# A helical minibinder against an N-acetyltransferase domain

The starting design was a three-helix minibinder with an acidic tail, modelled against an N-acetyltransferase domain-containing protein.

Target sequence: MIEIAKIGDDFDRWQDLLALIMTSFAYMDGVIDPPSSAYRLTLENLAEKARAEIAFVALDSDELLGCLFCRPEPPASLYVGKLCVSPKAQGKGIGKLLLLQAEALARELALPALRLETRIELLSNHTKFAAWGFVKTAENAHAGYDRTTSIEMTKFLG

Starting binder: NREEELKELFEKLKEVFEKYKEGKITALEMGAEQKKLAEEYGVDKEEFFDIWAEVRKEIRDEDYD

Computed backbone of the complex, before any changes:
């Protein structure tokens, strides 16, 4: 049974969480440019990120299968970052469960939208988020690039 | 004069975002300040969405993937 849990003060599985993020994002190696910011994560700064933001994990019993990190941007939106699903748990709807939890948080905080960024190269992800009700709302570029490197996608919560 | 007020809001939002990026405030503390500034300057949710997007274009967060 897949359960979604908020990371609280008693969470100490930072090595497992970092490994989840790194394995979940490994498919982007050699596809996206610039490389993922996930490679700059350490156990220390990951724990700092979780304390500074609102983080959820997906668990099957003791097994850590997914995560996401939320950052409120009131009054307009809830930013969702580092949405990860373990490669070995694909096809179980874990990404949808995590995003439903983010929707619940946004409604609790009276925020009318979810916002995320995804790399321009990851076309299958654009399609998946669109099927989930996200629409493209912006284009961005990393420092040093004269082309779009990522897009923002927003799901307006009616 | 409204244009000047919105420029002031933009600059204050940049300062809040820099504090967050420096680790001086949490995401929840930043959110509280964003809400306070939106109320102070009388911007609605749609206006804020657009202004905050402009802040993000100027000050890029390393966390974006």
């Amino acid at each position: 049974m897949i359960e979604i849990a908020k990371i609280g003060d008693d969470f100490d599985r930072w090595q497992d969480l970092l490994a989840l993020i790194m394995t979940s994002f490994a498919y982007m190696d050699g596809v996206i440019d610039p490389p993922s910011s996930a490679y700059r994560l350490t156990l220390e700064n990951l724990a700092e990120k979780a304390r500074a933001e609102i983080a959820f994990v997906a668990l099957d019993s003791d097994e850590l299968l997914g995560c996401l990190f939320c950052r409120p941007e009131p009054p307009a939106s809830l930013y969702v970052g580092k949405l990860c699903v373990s490669p070995k748990a694909q096809g179980k709807g874990i990404g949808k469960l995590l995003l439903l939890q983010a929707e619940a948080l946004a409604r609790e905080l009276a925020l009318p939208a979810l916002r995320l960024e995804t790399r321009i190269e990851l076309l299958s992800n654009h399609t998946k988020f669109a099927a989930w009700g996200f629409v493209k709302t912006a284009e961005n570029a990393h420092a040093g690039y004269d082309r779009t490197t990522s897009i923002e996608m927003t799901k307006f919560l009616g | 004069n409204r244009e000047e007020e919105l420029k002031e809001l933009f600059e204050k939002l940049k300062e809040v975002f820099e504090k967050y990026k420096e680790g001086k405030i949490t995401a929840l503390e930043m959110g509280a300040e964003q809400k306070k500034l939106a109320e102070e300057y009388g911007v609605d949710k749609e206006e804020f969405f657009d202004i905050w997007a402009e802040v993000r274009k100027e000050i890029r967060d390393e966390d974006y993937d």

Every structure and outcome here was computed, and none was measured in an experiment.

The binder's second and third helices lay across the target's R71–A76 stretch, with binder K35, A38, K45 and F48 gathered around target P74 and P75. Binder F49 rested on target A76 and T154, binder W52 hydrogen-bonded to target E73, and binder R56 formed a salt bridge with target E152. The tail reached toward the target's R40, K82 and R119.

In each trial, changes were made to the binder that was best at the time, called the parent.

## Trial 1: M30L, F48W and D63N

Together, these changes were predicted to destabilize the complex severely. In the parent, helix 2 residue M30 lay against target R71, helix 3 residue F48 covered target P74 and P75, and tail residue D63 formed salt bridges with target K49 and K82. The variant branched the first side chain, enlarged the second and neutralized the third. It could not be placed reliably on the target, and no single change could be blamed.

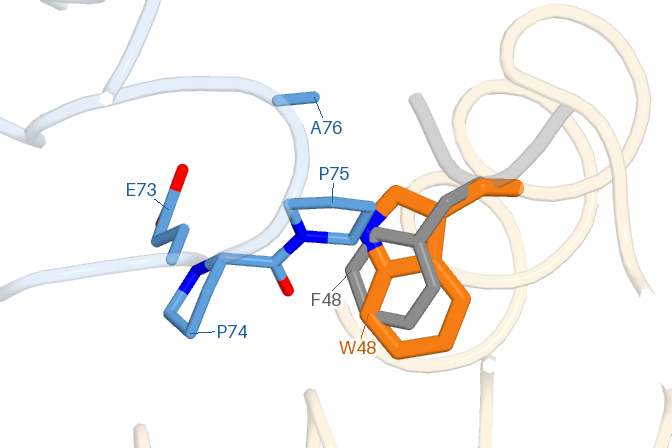
F48W beside target E73, P74, P75 and A76, with the old side chain in gray, the new one in orange and target residues in blue. The close-ups each come from a single predicted structure, whose polar contacts are dashed; a bond that most other predictions lack is treated as absent in the text.

## Trial 2: R56K, D61F and D63E

This variant was expected to be a much weaker binder, and its position on the target was uncertain. All three sites had made salt bridges: binder R56 with target E152, binder D61 with target R71, and binder D63 with target K49 and K82. Phenylalanine cannot form one, while lysine and glutamate keep the charge but alter its reach. Any of these could have mattered.

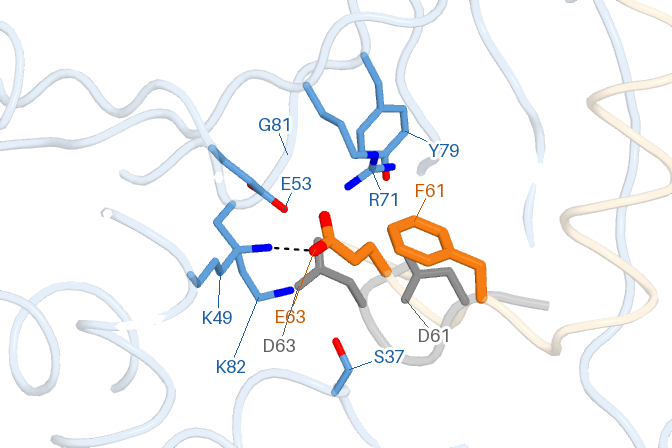
D63E and D61F with target K49, E53, R71 and K82 among the residues drawn.

## Trial 3: K45A

K45A was predicted to boost binding. On helix 3, alanine kept the lysine's contacts with target P75 and P112, suggesting that a small nonpolar group suited these prolines without the need for a long, charged chain. Nearby, the backbone hydrogen bond to target A52 passed from binder A27 to L28. Binder Y20 lost its bond to target E53, and binder M30 eased away from target R71. The variant became the parent.

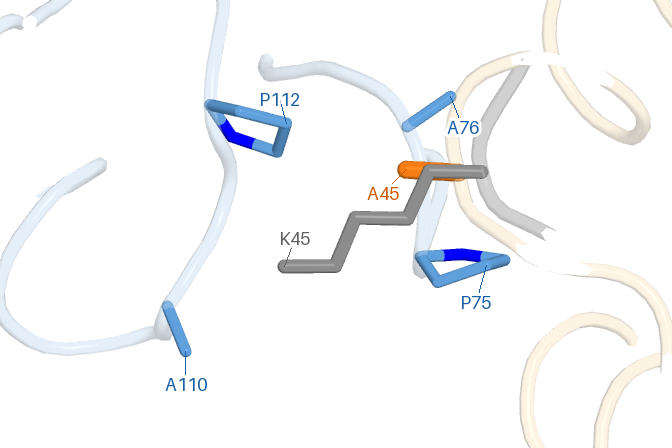
K45A near target P75, A76, A110 and P112.

## Trial 4: Y20F, M30W and F48V

The prediction for this trio was strongly deleterious. Y20F removed the helix 1 hydroxyl that now hydrogen-bonded to target R71, and M30W added bulk where methionine only grazed the same arginine. F48V took away the ring covering target P74, P75 and A76. No dependable binding arrangement emerged, and the three effects could not be separated.

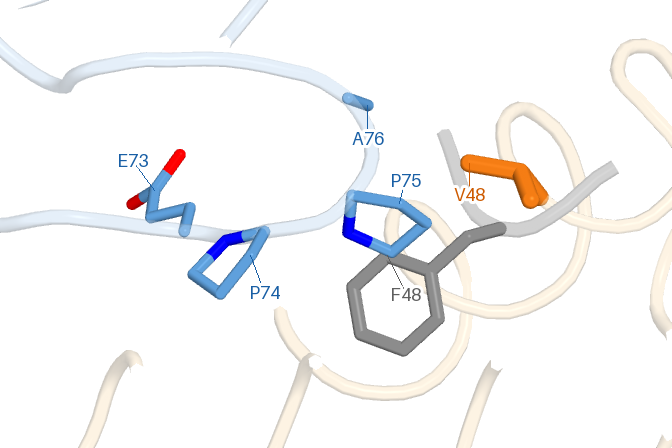
F48V next to target E73, P74, P75 and A76.

## Trial 5: F48L, D61N and D65Y

These changes were predicted to diminish binding sharply. Besides losing the aromatic ring at position 48, the binder gave up two acidic side chains: D61 had paired with target R71, and D65 with target K82 and R119. D65 had also hydrogen-bonded to target S36 and S37. With the variant's placement unresolved, the cause could have lain in the helix, the tail or both.

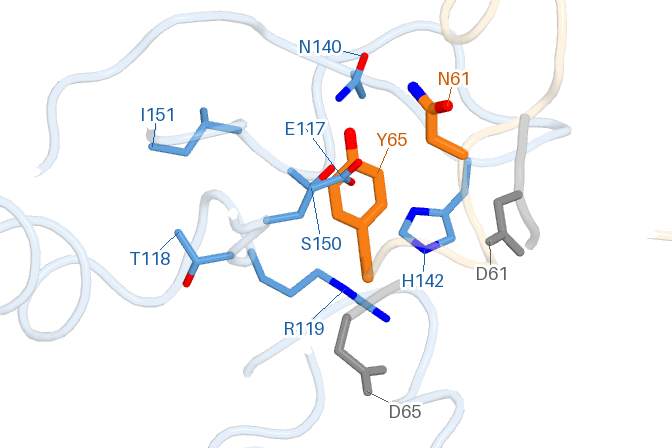
D65Y and D61N, with the variant laid onto the earlier design's pose, near target E117, R119, N140 and H142.

## Trial 6: M30W

On its own, M30W was expected to give a weaker binder. Tryptophan lay against target R71 and E73, making more contact than the methionine had, and binder Q34 gained a hydrogen bond to the backbone of target P74. However, binder Y20 lost its hydrogen bond to target R71, while binder T26 and A27 lost contact with target A52 and R71, respectively. The large ring probably made room for itself at its neighbours' expense.

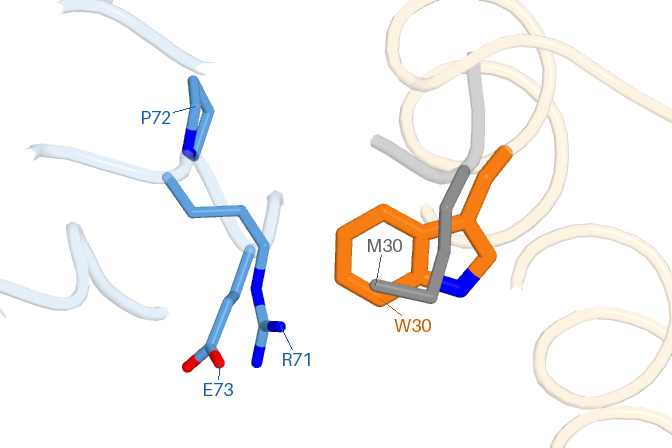
M30W against target R71, P72 and E73.

## Trial 7: F48Y

F48Y was predicted to destabilize the complex greatly. Tyrosine still met target P74 and P75 but no longer reached A76, and binder A45 lost target P112. Several contacts of the starting design returned, including the bond from binder Y20 to target E53. These modest shifts hardly explained so large an effect, though the added hydroxyl may have been difficult to accommodate in a snug, nonpolar site.

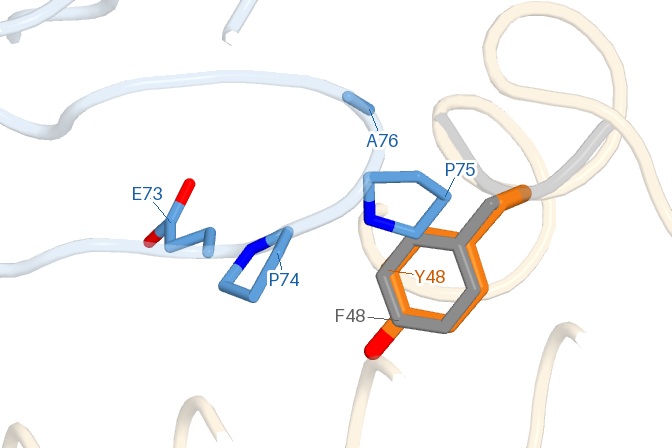
F48Y alongside target E73, P74, P75 and A76.

## Trial 8: L28R, G31A and D61N

This combination was predicted to stabilize the complex. On helix 2, L28 had touched target A52, I54 and P72 and shared a backbone hydrogen bond with A52. Arginine instead hydrogen-bonded to the backbone of target R51. A31 settled against target P72 and P74, which glycine had only brushed, and alanine also generally favors a helix.

In the tail, D61N gave up the salt bridge to target R71 and sat loosely by target A141 and H142. Binder Y64 gained contact with target N140, while binder T26 slipped from target A52. The credit could not be divided among the three changes, and all were carried forward.

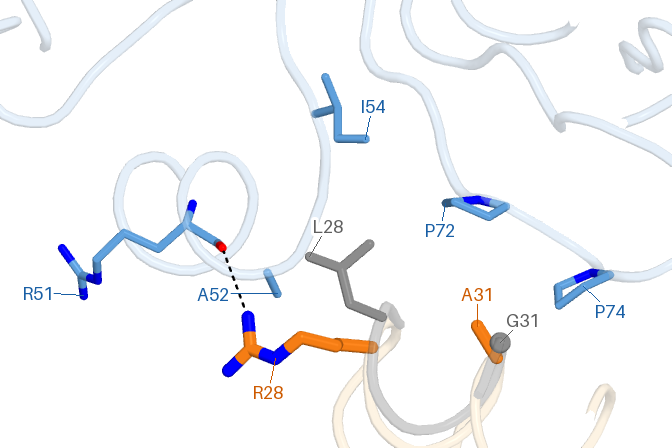
L28R and G31A facing target R51, A52, I54, P72 and P74.

## Trial 9: Y64P

The predicted effect of Y64P was roughly neutral. This tail tyrosine had touched target E117, N140, H142 and S150, and its backbone had hydrogen-bonded to target R119. Proline made only glancing contact with target S37 and Y79. That so much could be given up suggested the tyrosine's contacts contributed little. The parent was retained.

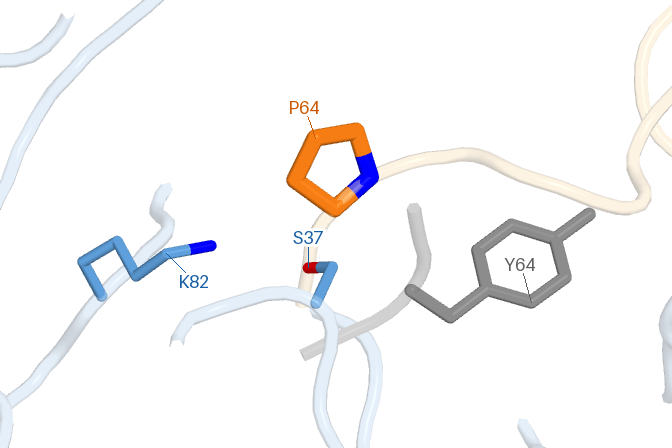
Y64P, with the old binder laid onto the new pose, near target S37 and K82.

## Trial 10: A27L, F49I and E62K

A far weaker binder was expected from these changes. A27L enlarged a small helix 2 residue lying against target R71, and F49I removed the helix 3 ring resting on target A76 and T154. E62K reversed a tail charge beside target A143. Crowding, lost nonpolar contact and altered electrostatics were all plausible causes, but no trustworthy placement was available to distinguish them.

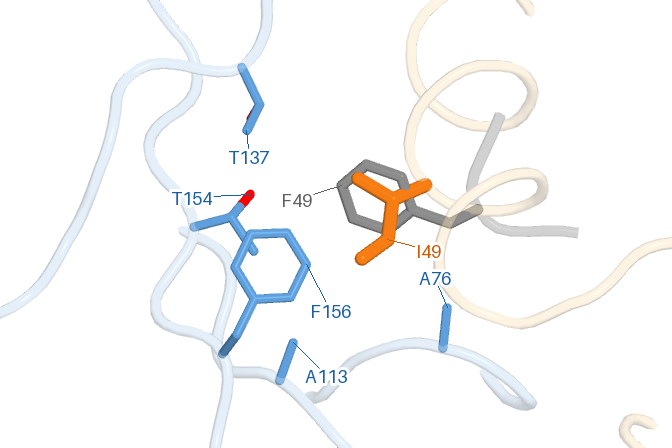
F49I near target A76, A113, T137, T154 and F156.

## Trial 11: F48V

Alone, F48V was predicted to be highly deleterious. The parent's phenylalanine lay on target P74 and P75, whereas the variant had no well-defined place on the target. Proline rings stack well against aromatic faces, and valine, being short and branched, probably could not supply that surface. This change might therefore have been enough to account for trial 4.

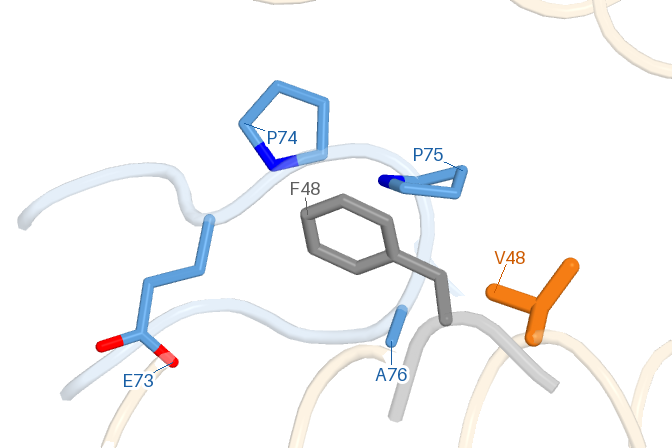
F48V opposite target E73, P74, P75 and A76.

## Trial 12: A31G, W52M and N61D

Binding was predicted to diminish markedly with this set. Back at glycine, binder position 31 lost target P72 and scarcely reached P74. Replacing binder W52 with methionine removed the hydrogen bond to target E73 and left no persistent contact. The restored D61 hovered near target A141–A143 without recovering its old salt bridge.

Binder F49 gained target T137, but binder A45, F48 and K57 lost contacts with target P112, P74 and E139, respectively. The helices seemed to have loosened, though no one change was isolated.

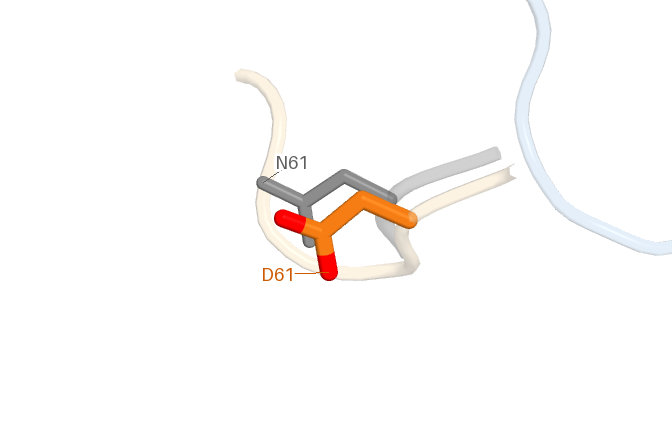
N61D, with no target residue close enough to be drawn.

## Trial 13: F48L

With F48L alone, the complex was predicted to be far less stable. The parent's contacts with target P74 and P75 gave way to an arrangement too uncertain to interpret. Leucine is hydrophobic and larger than valine, but it has no flat face. Taken with the valine and tyrosine results, this suggested that the site preferred an aromatic ring without a polar substituent.

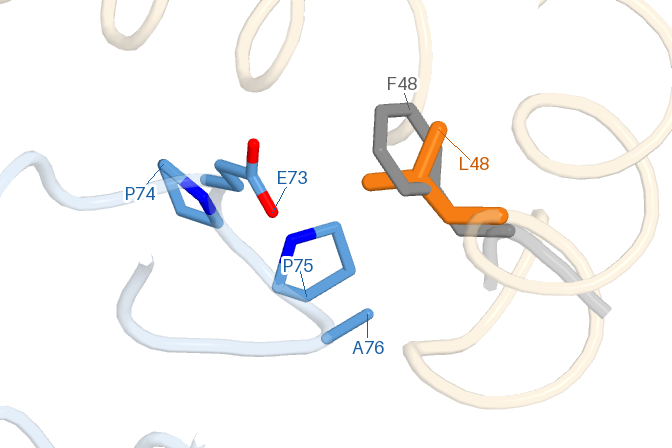
F48L, with the variant laid onto the earlier design's pose, beside target E73, P74, P75 and A76.

## Trial 14: R60E

R60E was predicted to be deleterious. Just past helix 3, the arginine had touched target A143 and hydrogen-bonded to the backbone of target Y145. Glutamate kept only the A143 contact, and binder Y64 lost target N140. The change also added negative charge to an already acidic tail, beside a target loop carrying D146, which may have been unfavorable.

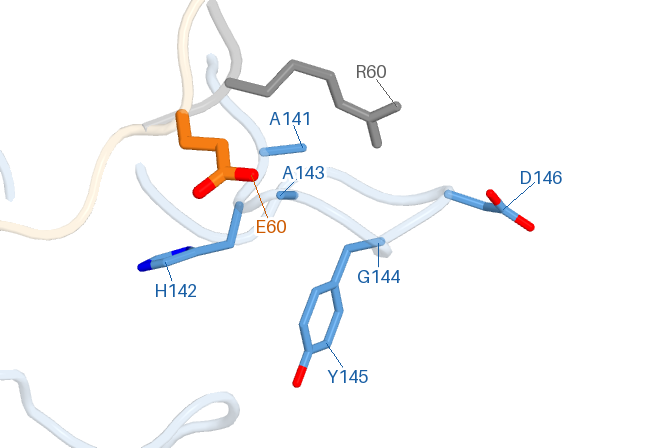
R60E by the target loop from A141 to D146.

## Trial 15: R60N

R60N was expected to leave binding about the same. Like glutamate, asparagine kept the contact with target A143 and lost the hydrogen bond to target Y145. That bond therefore appeared dispensable, making the negative charge the likelier problem in trial 14. The parent kept its arginine.

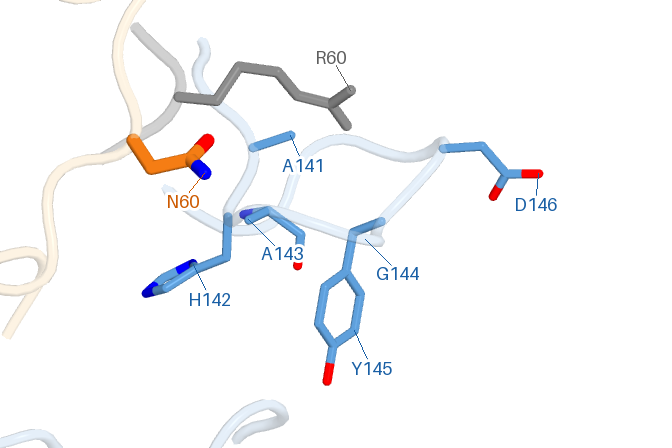
R60N by the target loop from A141 to D146.

## Trial 16: T26N

The T26N variant was expected to be a stronger binder. In the loop leading into helix 2, asparagine rested against target A52, which threonine had only skimmed. Binder Y64 lost its contact with target N140. The closer fit at the helix's start may have helped, although so small a difference did not fully explain the gain. This variant became the parent.

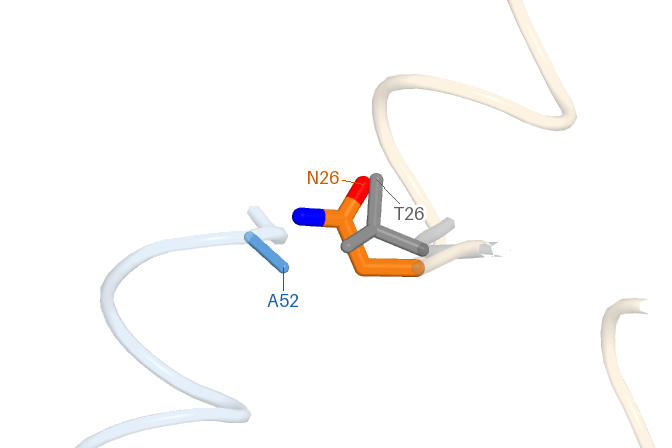
T26N next to target A52.

## Trial 17: M30W, D44T and A53K

These changes were predicted to destabilize the complex substantially. Binder M30 had lain against target R71, loop residue D44 had just reached target P75, and binder A53 in helix 3 had made no lasting target contact. The variant could not be positioned with confidence. Tryptophan at position 30 had been unfavorable by itself in trial 6, but the other changes and the different parent could also have contributed.

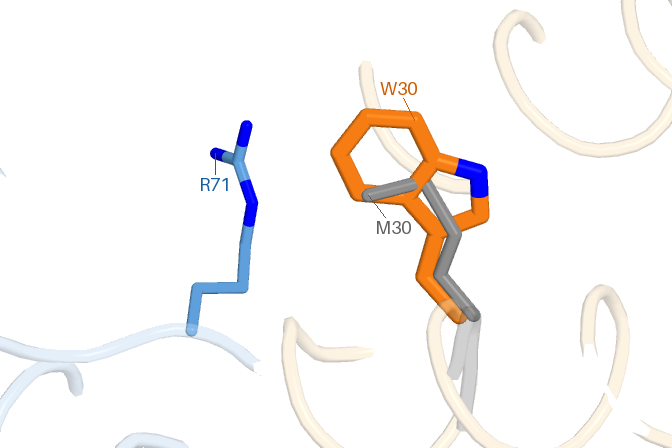
M30W, with the variant laid onto the earlier design's pose, near target R71.

## What this target wants from a binder

The best design came from trial 16 and carried T26N, L28R, G31A, K45A and D61N. It had a confidently modelled interface and was expected to be a much stronger binder than the start.

Final binder: NREEELKELFEKLKEVFEKYKEGKINAREMAAEQKKLAEEYGVDAEEFFDIWAEVRKEIRNEDYD

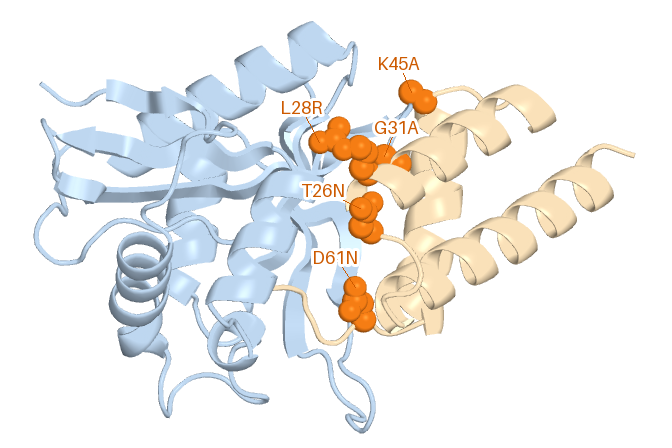
The whole final complex, with the target in pale blue, the binder in pale orange and side chains that differ from the start as orange spheres.

Above all, the predictions favored phenylalanine at binder position 48, over target P74, P75 and A76. Valine, leucine and tyrosine each carried a large predicted penalty. Around it they favored small nonpolar side chains: alanine at 45 by target P112 and, as part of a combined change, alanine at 31 by target P72 and P74.

Near target R51, A52 and R71, the preferred binder had N26, a small A27, R28 bonding to the target backbone, and Y20 bonding to R71. Methionine suited position 30 better than bulky tryptophan. Binder F49 on target A76 and T154, W52 bonding to target E73, and R56 paired with target E152 completed the interface. These seemed worth keeping, though each was changed only alongside others.

The binder's tail appeared more forgiving, accepting proline at 64 and asparagine at 60, but the predictions argued against glutamate at 60. They favored a close fit of the helices over the target's R71–A76 stretch more than extra contacts for their own sake.